Q: What is the starting design, and how does it sit?

A: It is an 84-residue minibinder against a squalene/phytoene synthase family protein from Novosphingopyxis.

Target: MTPPDDAKPWEALALTAALPQDRELLDLLLELDRRLARIVDTSSEAMLGQIRLAWWRDVLQSNDPPKGEPLIARIQQAEARIAWAIKPAMQRMVDGWEARLLTPEEPDAFARERGEGLFTGFAGPDAPDGLEAAGRVWSLAEVGQTSADFDMAETRSWPRRLRPLSLLLLAAQSEGRFAGLRLSWHGLTGR

Starting binder: DEDEDEDEEDEDDRILRMAFIVLKIIVVILYLLRDEDEDDEEDREFLIRLLERGLEIFEELMEKLSDDQKRKAYAMVKVAIYYL

Folding the sequences together gives this model.
Amino acid sequence: MTPPDDAKPWEALALTAALPQDRELLDLLLELDRRLARIVDTSSEAMLGQIRLAWWRDVLQSNDPPKGEPLIARIQQAEARIAWAIKPAMQRMVDGWEARLLTPEEPDAFARERGEGLFTGFAGPDAPDGLEAAGRVWSLAEVGQTSADFDMAETRSWPRRLRPLSLLLLAAQSEGRFAGLRLSWHGLTGR
Amino acid sequence: DEDEDEDEEDEDDRILRMAFIVLKIIVVILYLLRDEDEDDEEDREFLIRLLERGLEIFEELMEKLSDDQKRKAYAMVKVAIYYL
């Protein structure tokens, strides 16, 4: 399966850093995030955006979601394989993007719900201390507010399976023409 | 009989790290070639020859990688070029 053209290069790199068994879950979370971002970015009126986000919220809460949406089918298949509940985290991501749509001048709810949602949804029960803060920092970069930098040294204690998240976090804090080499090194070594 | 031995994956990781080192050299060479403040045509010709050799070595390393590790290598190239 080829990633969509609007995927960021560091998101593709993060997928390669995932353990094989985690790769589909990470792709689902990132694809959902891109879908929700598109709704917010392309809605001319907030109410239209809210209706589209409410559809996703309803579908993610449903035990019998509508047919015909390939992403939902993939999410349901992943639920059967994954030991923890992933839909609550996805619902938080919807709430975060709704906050971005309705109150873009107040990014804290966006950072909390979208960022913590994606990071804890991937980590599951093994979320280390500081993971939620890392998720908020990652999410704030989307709106150009990196007022609280996360110390990457803290990620050295994270389990190897969480390297995709520390890579996303590093990308959110990275600038300069050699940042891609730094990201690649982090993906390979966790440093 | 060691149940937890993953030596073959460690060897693939070693090859991928060597590919990263070569990629770093290639990226630095590309950066230097794009610098319009060049001093000497001999210096530019030298850099082009180094680039060609680096690309040959990178290709040789890529051929030794599994399909999964090739995907990692391609992703590293793409992100390196994106920021460059």

Every structure and binding outcome here comes from computation, not measurement. Binder helix 1 lies along the target's R177 to L188 stretch, while helix 3 bridges that stretch and the target's P9 to R23 region. Each mutant is compared with the parent, the best design so far.

Q: Binder D68, in helix 3, forms a salt bridge with target R23, and terminal L84 touches target R177. Any predicted binding penalty from D68G with L84A?

A: Yes, a penalty. G68 loses the bridge and A84 only grazes R177. Either loss could matter, and glycine may also loosen the helix.

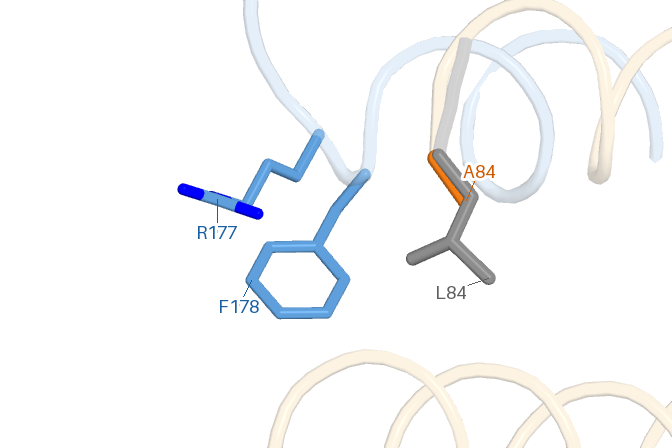
L84A near target R177 and F178, with the old side chain gray, the new one orange and target residues blue. In every panel, a dashed line is a polar contact in that particular model; the discussion ignores those that don't recur across predictions.

Q: In helix 1, R17 brushes target L188 and T189, and V27 meets target F178 and L181. Do R17S and V27T compromise recognition?

A: No, predicted recognition is about the same, and the parent stays. S17 makes no lasting contact, while T27 keeps both partners, probably because threonine is shaped like valine.

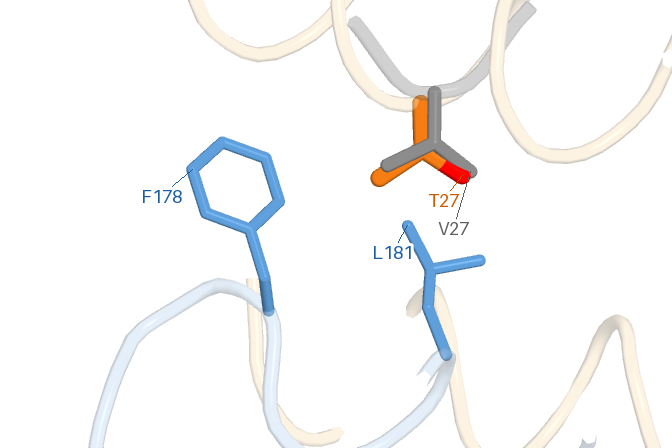
V27T beside target F178 and L181.

Q: F20 in helix 1 covers target L181, S184, W185 and L188; M76 in helix 3 shares S184 and L188. Is F20Y with M76A a gain or a loss?

A: Seemingly a large loss in predicted binding, with no reliable placement on the target. Adding a hydroxyl and removing methionine's bulk could each disturb this mostly greasy patch.

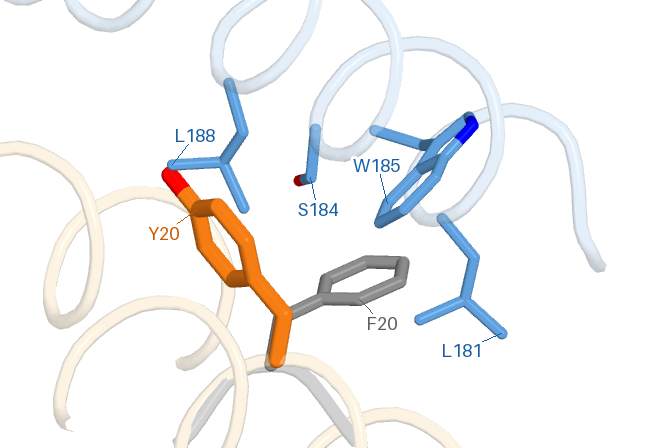
F20Y, laid onto the parent's pose, with target L181, S184, W185 and L188.

Q: Y31 in helix 1 rests against target R177 and F178. Any penalty from Y31H together with M76A?

A: Yes, a heavy predicted penalty, and the binding mode is uncertain. Suspicion falls on the recurring M76A, though neither mutant isolates it.

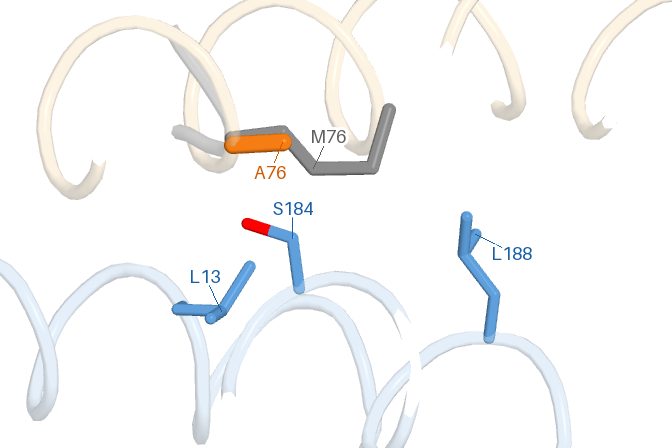
M76A with target L13, S184 and L188.

Q: R71 in helix 3 sits near the like-charged target R23. Does R71W, with M76N at the S184 and L188 patch, compromise recognition?

A: Yes, predicted recognition is badly compromised. W71 reaches target M1, P3, L15, T16 and R23, and N76 hydrogen-bonds to S184. But binder positions 76 and 16 both lose L188, and binder K72 loses its hydrogen bond to T16. The new contacts apparently cannot compensate.

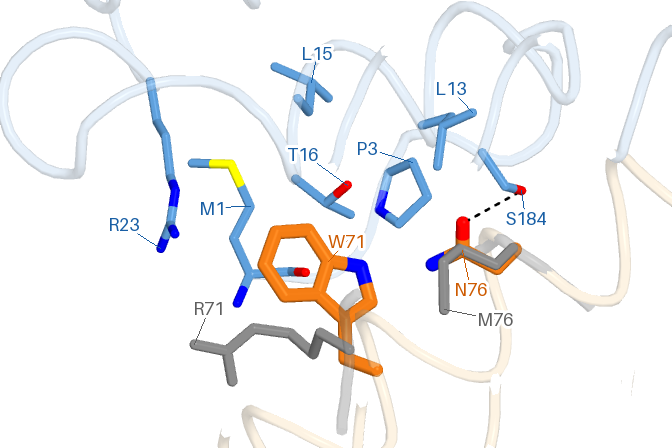
R71W and M76N among target M1, P3, L13, L15, T16, R23 and S184.

Q: L16 in helix 1 leans on target L188. Is L16T a gain or a loss alongside R71P, again facing target R23?

A: Seemingly a severe predicted loss, without a dependable pose. Proline may break helix 3, and threonine offers less greasy surface.

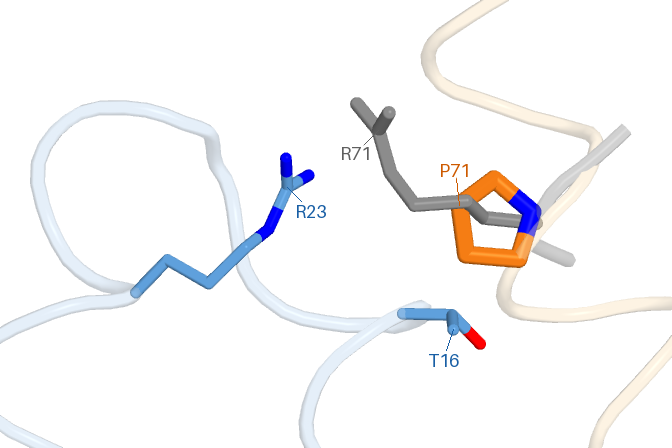
R71P, laid onto the parent's pose, near target T16 and R23.

Q: At helix 3's end, Y82 touches target P9 and W10, and Y83 touches target W10, A179, G180 and L183. Any penalty from Y82M with Y83W?

A: Yes, a predicted penalty. Both keep their partners and W83 adds target S174, so the contacts don't explain it. Tryptophan may simply fit less comfortably.

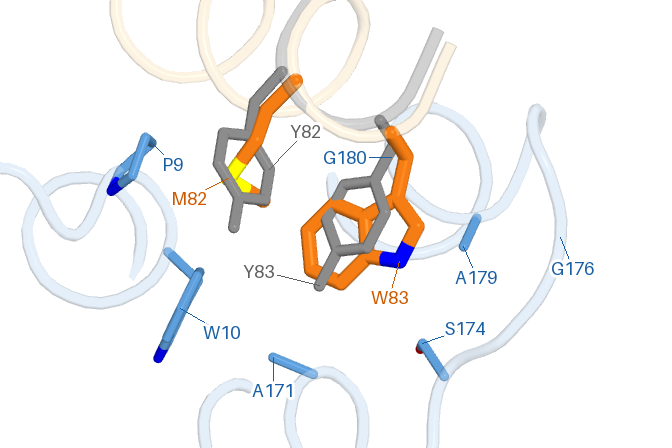
Y83W and Y82M with target P9, W10, A171, S174, G176, A179 and G180.

Q: In helix 3, K78 skims target P9, and V79 nestles among target P9, W10, L13 and G180. Do K78W and V79L compromise recognition?

A: Yes, severely in the prediction, and no convincing pose emerges. Leucine may overfill valine's niche, though the bulky tryptophan could also be responsible.

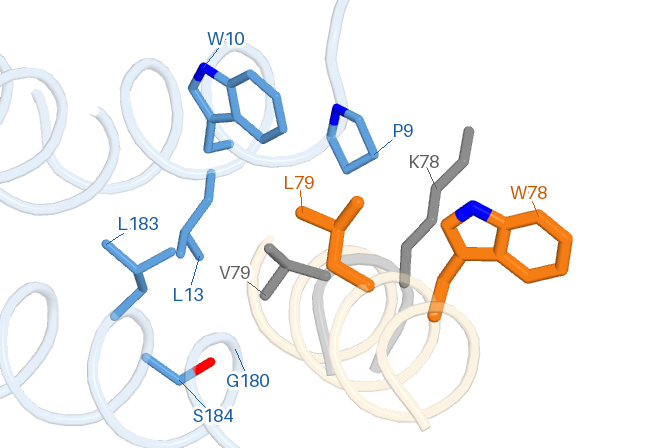
V79L and K78W, laid onto the parent's pose, with target P9, W10, L13, G180, L183 and S184.

Q: K72 in helix 3 hydrogen-bonds to target T16's backbone and lies near target R23 and R160. Is K72T a gain or a loss with Y83F, beside target W10?

A: Seemingly a predicted gain, and this mutant becomes the parent. T72 still touches T16, giving up the hydrogen bond but also the like-charge pairings. F83 keeps tyrosine's partners, and binder V79 adds target L183. Less repulsion or a more hydrophobic ring could explain it.

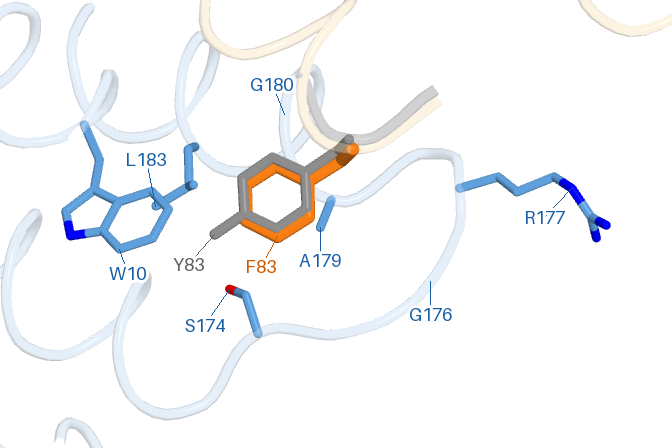
Y83F with target W10, S174, G176, R177, A179, G180 and L183.

Q: E6 in helix 1 has no regular target contact, while F83 occupies the site beside target W10 and L183. Any penalty from E6D with F83R?

A: Yes, a large predicted penalty, with no trustworthy pose. The likelier cause is arginine's charge in a largely nonpolar site.

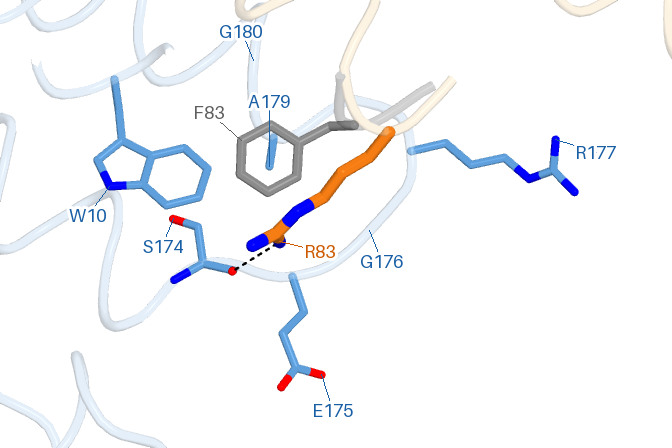
F83R with target W10, S174, E175, G176, R177, A179 and G180.

Q: R34 in helix 1 has no steady partner, and F20 spans target L181, S184, W185 and L188. Do F20L and R34D compromise recognition?

A: Yes, predicted recognition is compromised. L20 no longer reaches L181, and D34 only brushes target R177. Leucine probably covers the patch less well than the ring.

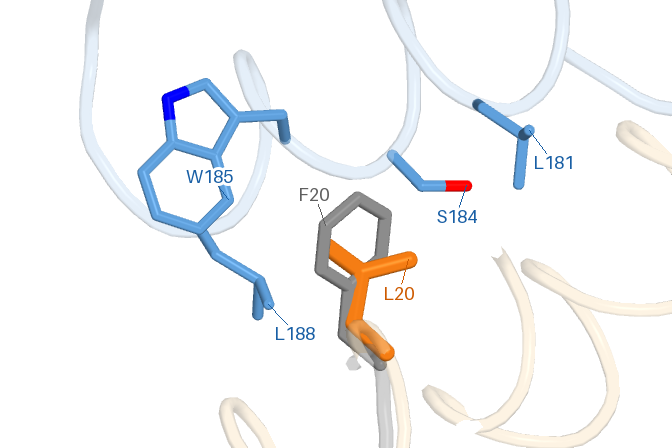
F20L against target L181, S184, W185 and L188.

Q: Is F20V, on that same patch, a gain or a loss with D43E, at a helix 2 position free of target contacts?

A: Seemingly a large predicted loss. V20 also misses L181, binder V79 loses target W10, and E43 touches nothing. Valine's still smaller size may explain the steeper drop.

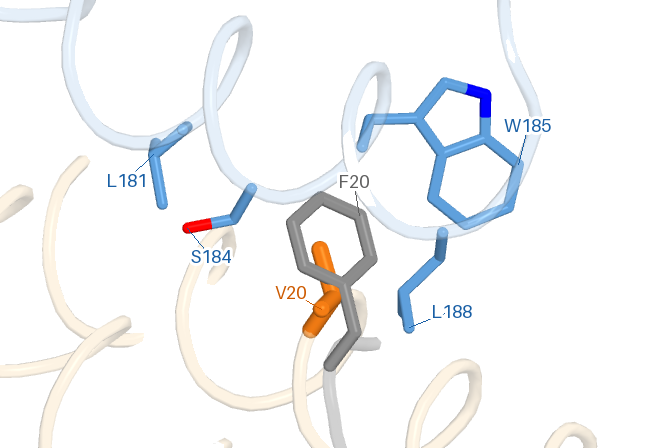
F20V against target L181, S184, W185 and L188.

Q: Neither R17 nor R34 in helix 1 holds a steady target contact in this parent. Any penalty from R17L with R34D?

A: None; it's a predicted bonus, and this becomes the parent. D34 forms a salt bridge with target R177, and L17 lightly touches target W185. The charge pairing plausibly helps, although R34D didn't form it alongside F20L, and R17L may contribute.

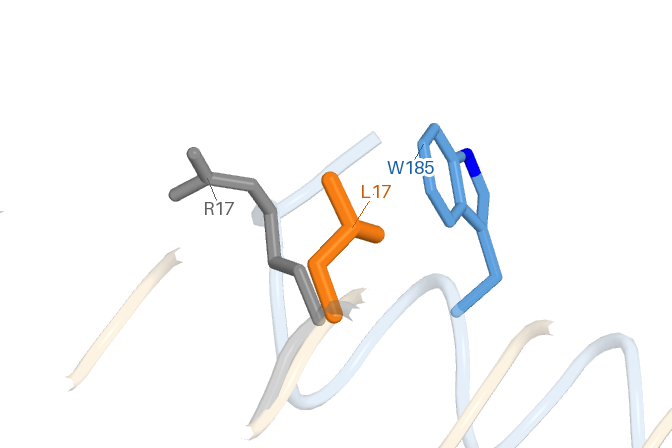
R17L near target W185.

Q: Y31 meets target R177 and F178; V79 sits among target P9, W10, L13, G180 and L183. Do Y31H and V79Y compromise recognition?

A: Yes, predicted recognition suffers greatly, and the placement is unreliable. Tyrosine probably crowds valine's niche, though Y31H has now appeared in two poor mutants.

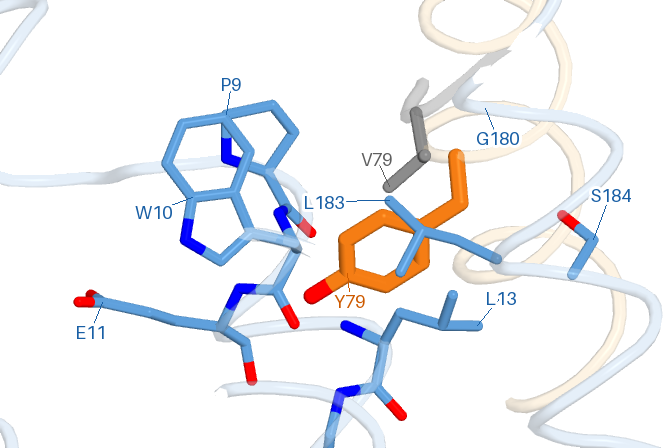
V79Y, laid onto the parent's pose, with target P9, W10, E11, L13, A14, G180, L183 and S184.

Q: L16 contacts target L188, and L84 now just grazes target R177. Is L16Q with L84W a gain or a loss?

A: Seemingly a predicted loss. Q16 keeps L188 and W84 settles against R177, while binder F83 trades target G180 for S174. That shift, or a polar amide against leucine, may be the cost.

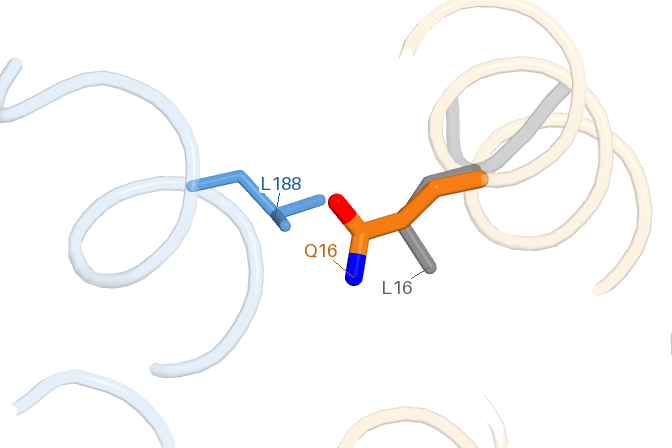
L16Q beside target L188.

Q: L30 in helix 1 and D43 in helix 2 both lack steady target contacts. Any penalty from L30I with D43E?

A: None predicted, and no bonus either, so the parent stays. Both conservative substitutions remain off the interface. That D43E is tolerated here points to F20V as the earlier problem.

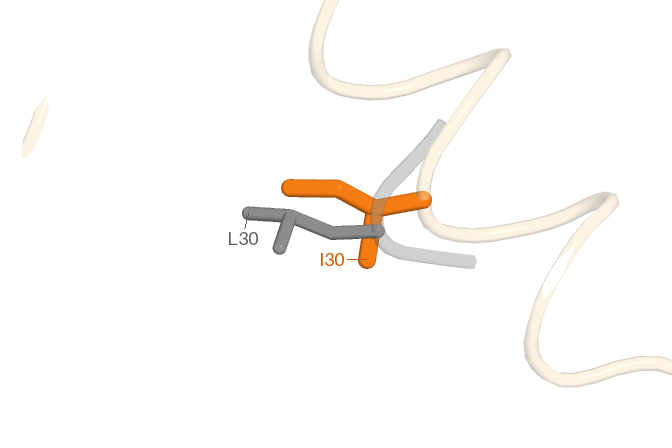
L30I, with no target residue close enough to draw.

Q: E41 in helix 2 has no target partner, and Y82 lies against target P9 and W10. Do E41G and Y82H compromise recognition?

A: No, predicted recognition is essentially unaffected, and the parent is retained. G41 makes no contact and H82 keeps both partners, suggesting that a smaller ring suffices.

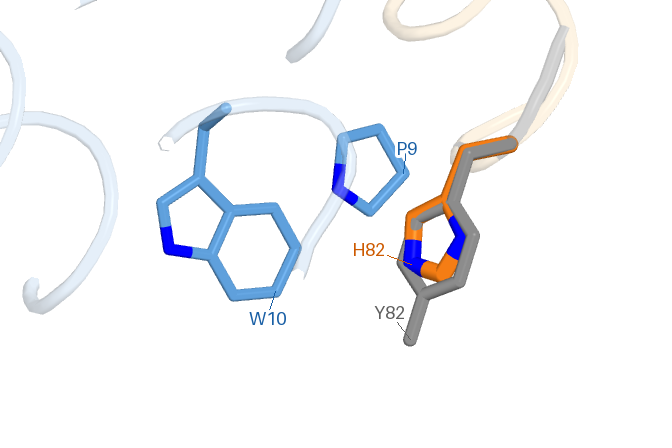
Y82H beside target P9 and W10.

Q: Which design is best overall?

A: The one carrying R17L, R34D, K72T and Y83F. It is predicted to bind better than the start, with a confidently modelled interface.

Final binder: DEDEDEDEEDEDDRILLMAFIVLKIIVVILYLLDDEDEDDEEDREFLIRLLERGLEIFEELMEKLSDDQKRTAYAMVKVAIYFL

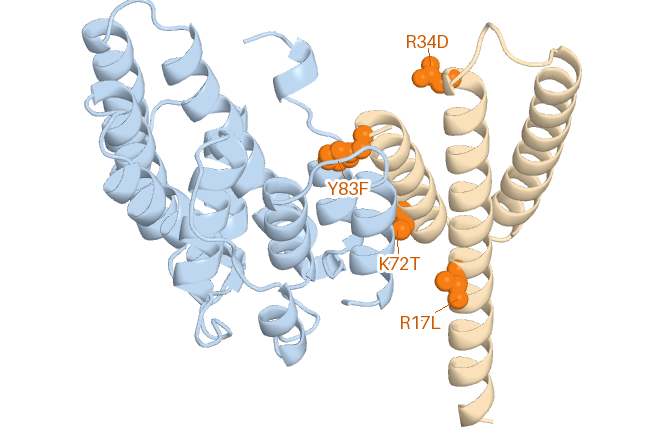
The final complex, target pale blue and binder pale orange, with side chains that differ from the start as orange spheres.

Q: What does this target want from a binder?

A: The predictions favor a hydrophobic core: binder F20, M76 and L16 over the target's L181 to L188 patch, compact V79 by target W10 and L13, and F83 by target W10 and L183. Binder Y31 stays against target F178, while position 27 accepts valine or threonine and position 82 tyrosine or histidine. Around that core, they favor acidic binder residues at 34 and 68, facing target R177 and R23, and an uncharged residue at 72.

They disfavor smaller side chains at 20 and 76, larger ones at 79, arginine or tryptophan at 83, and proline within helix 3. Because the substitutions came in pairs, each of these preferences is an inference.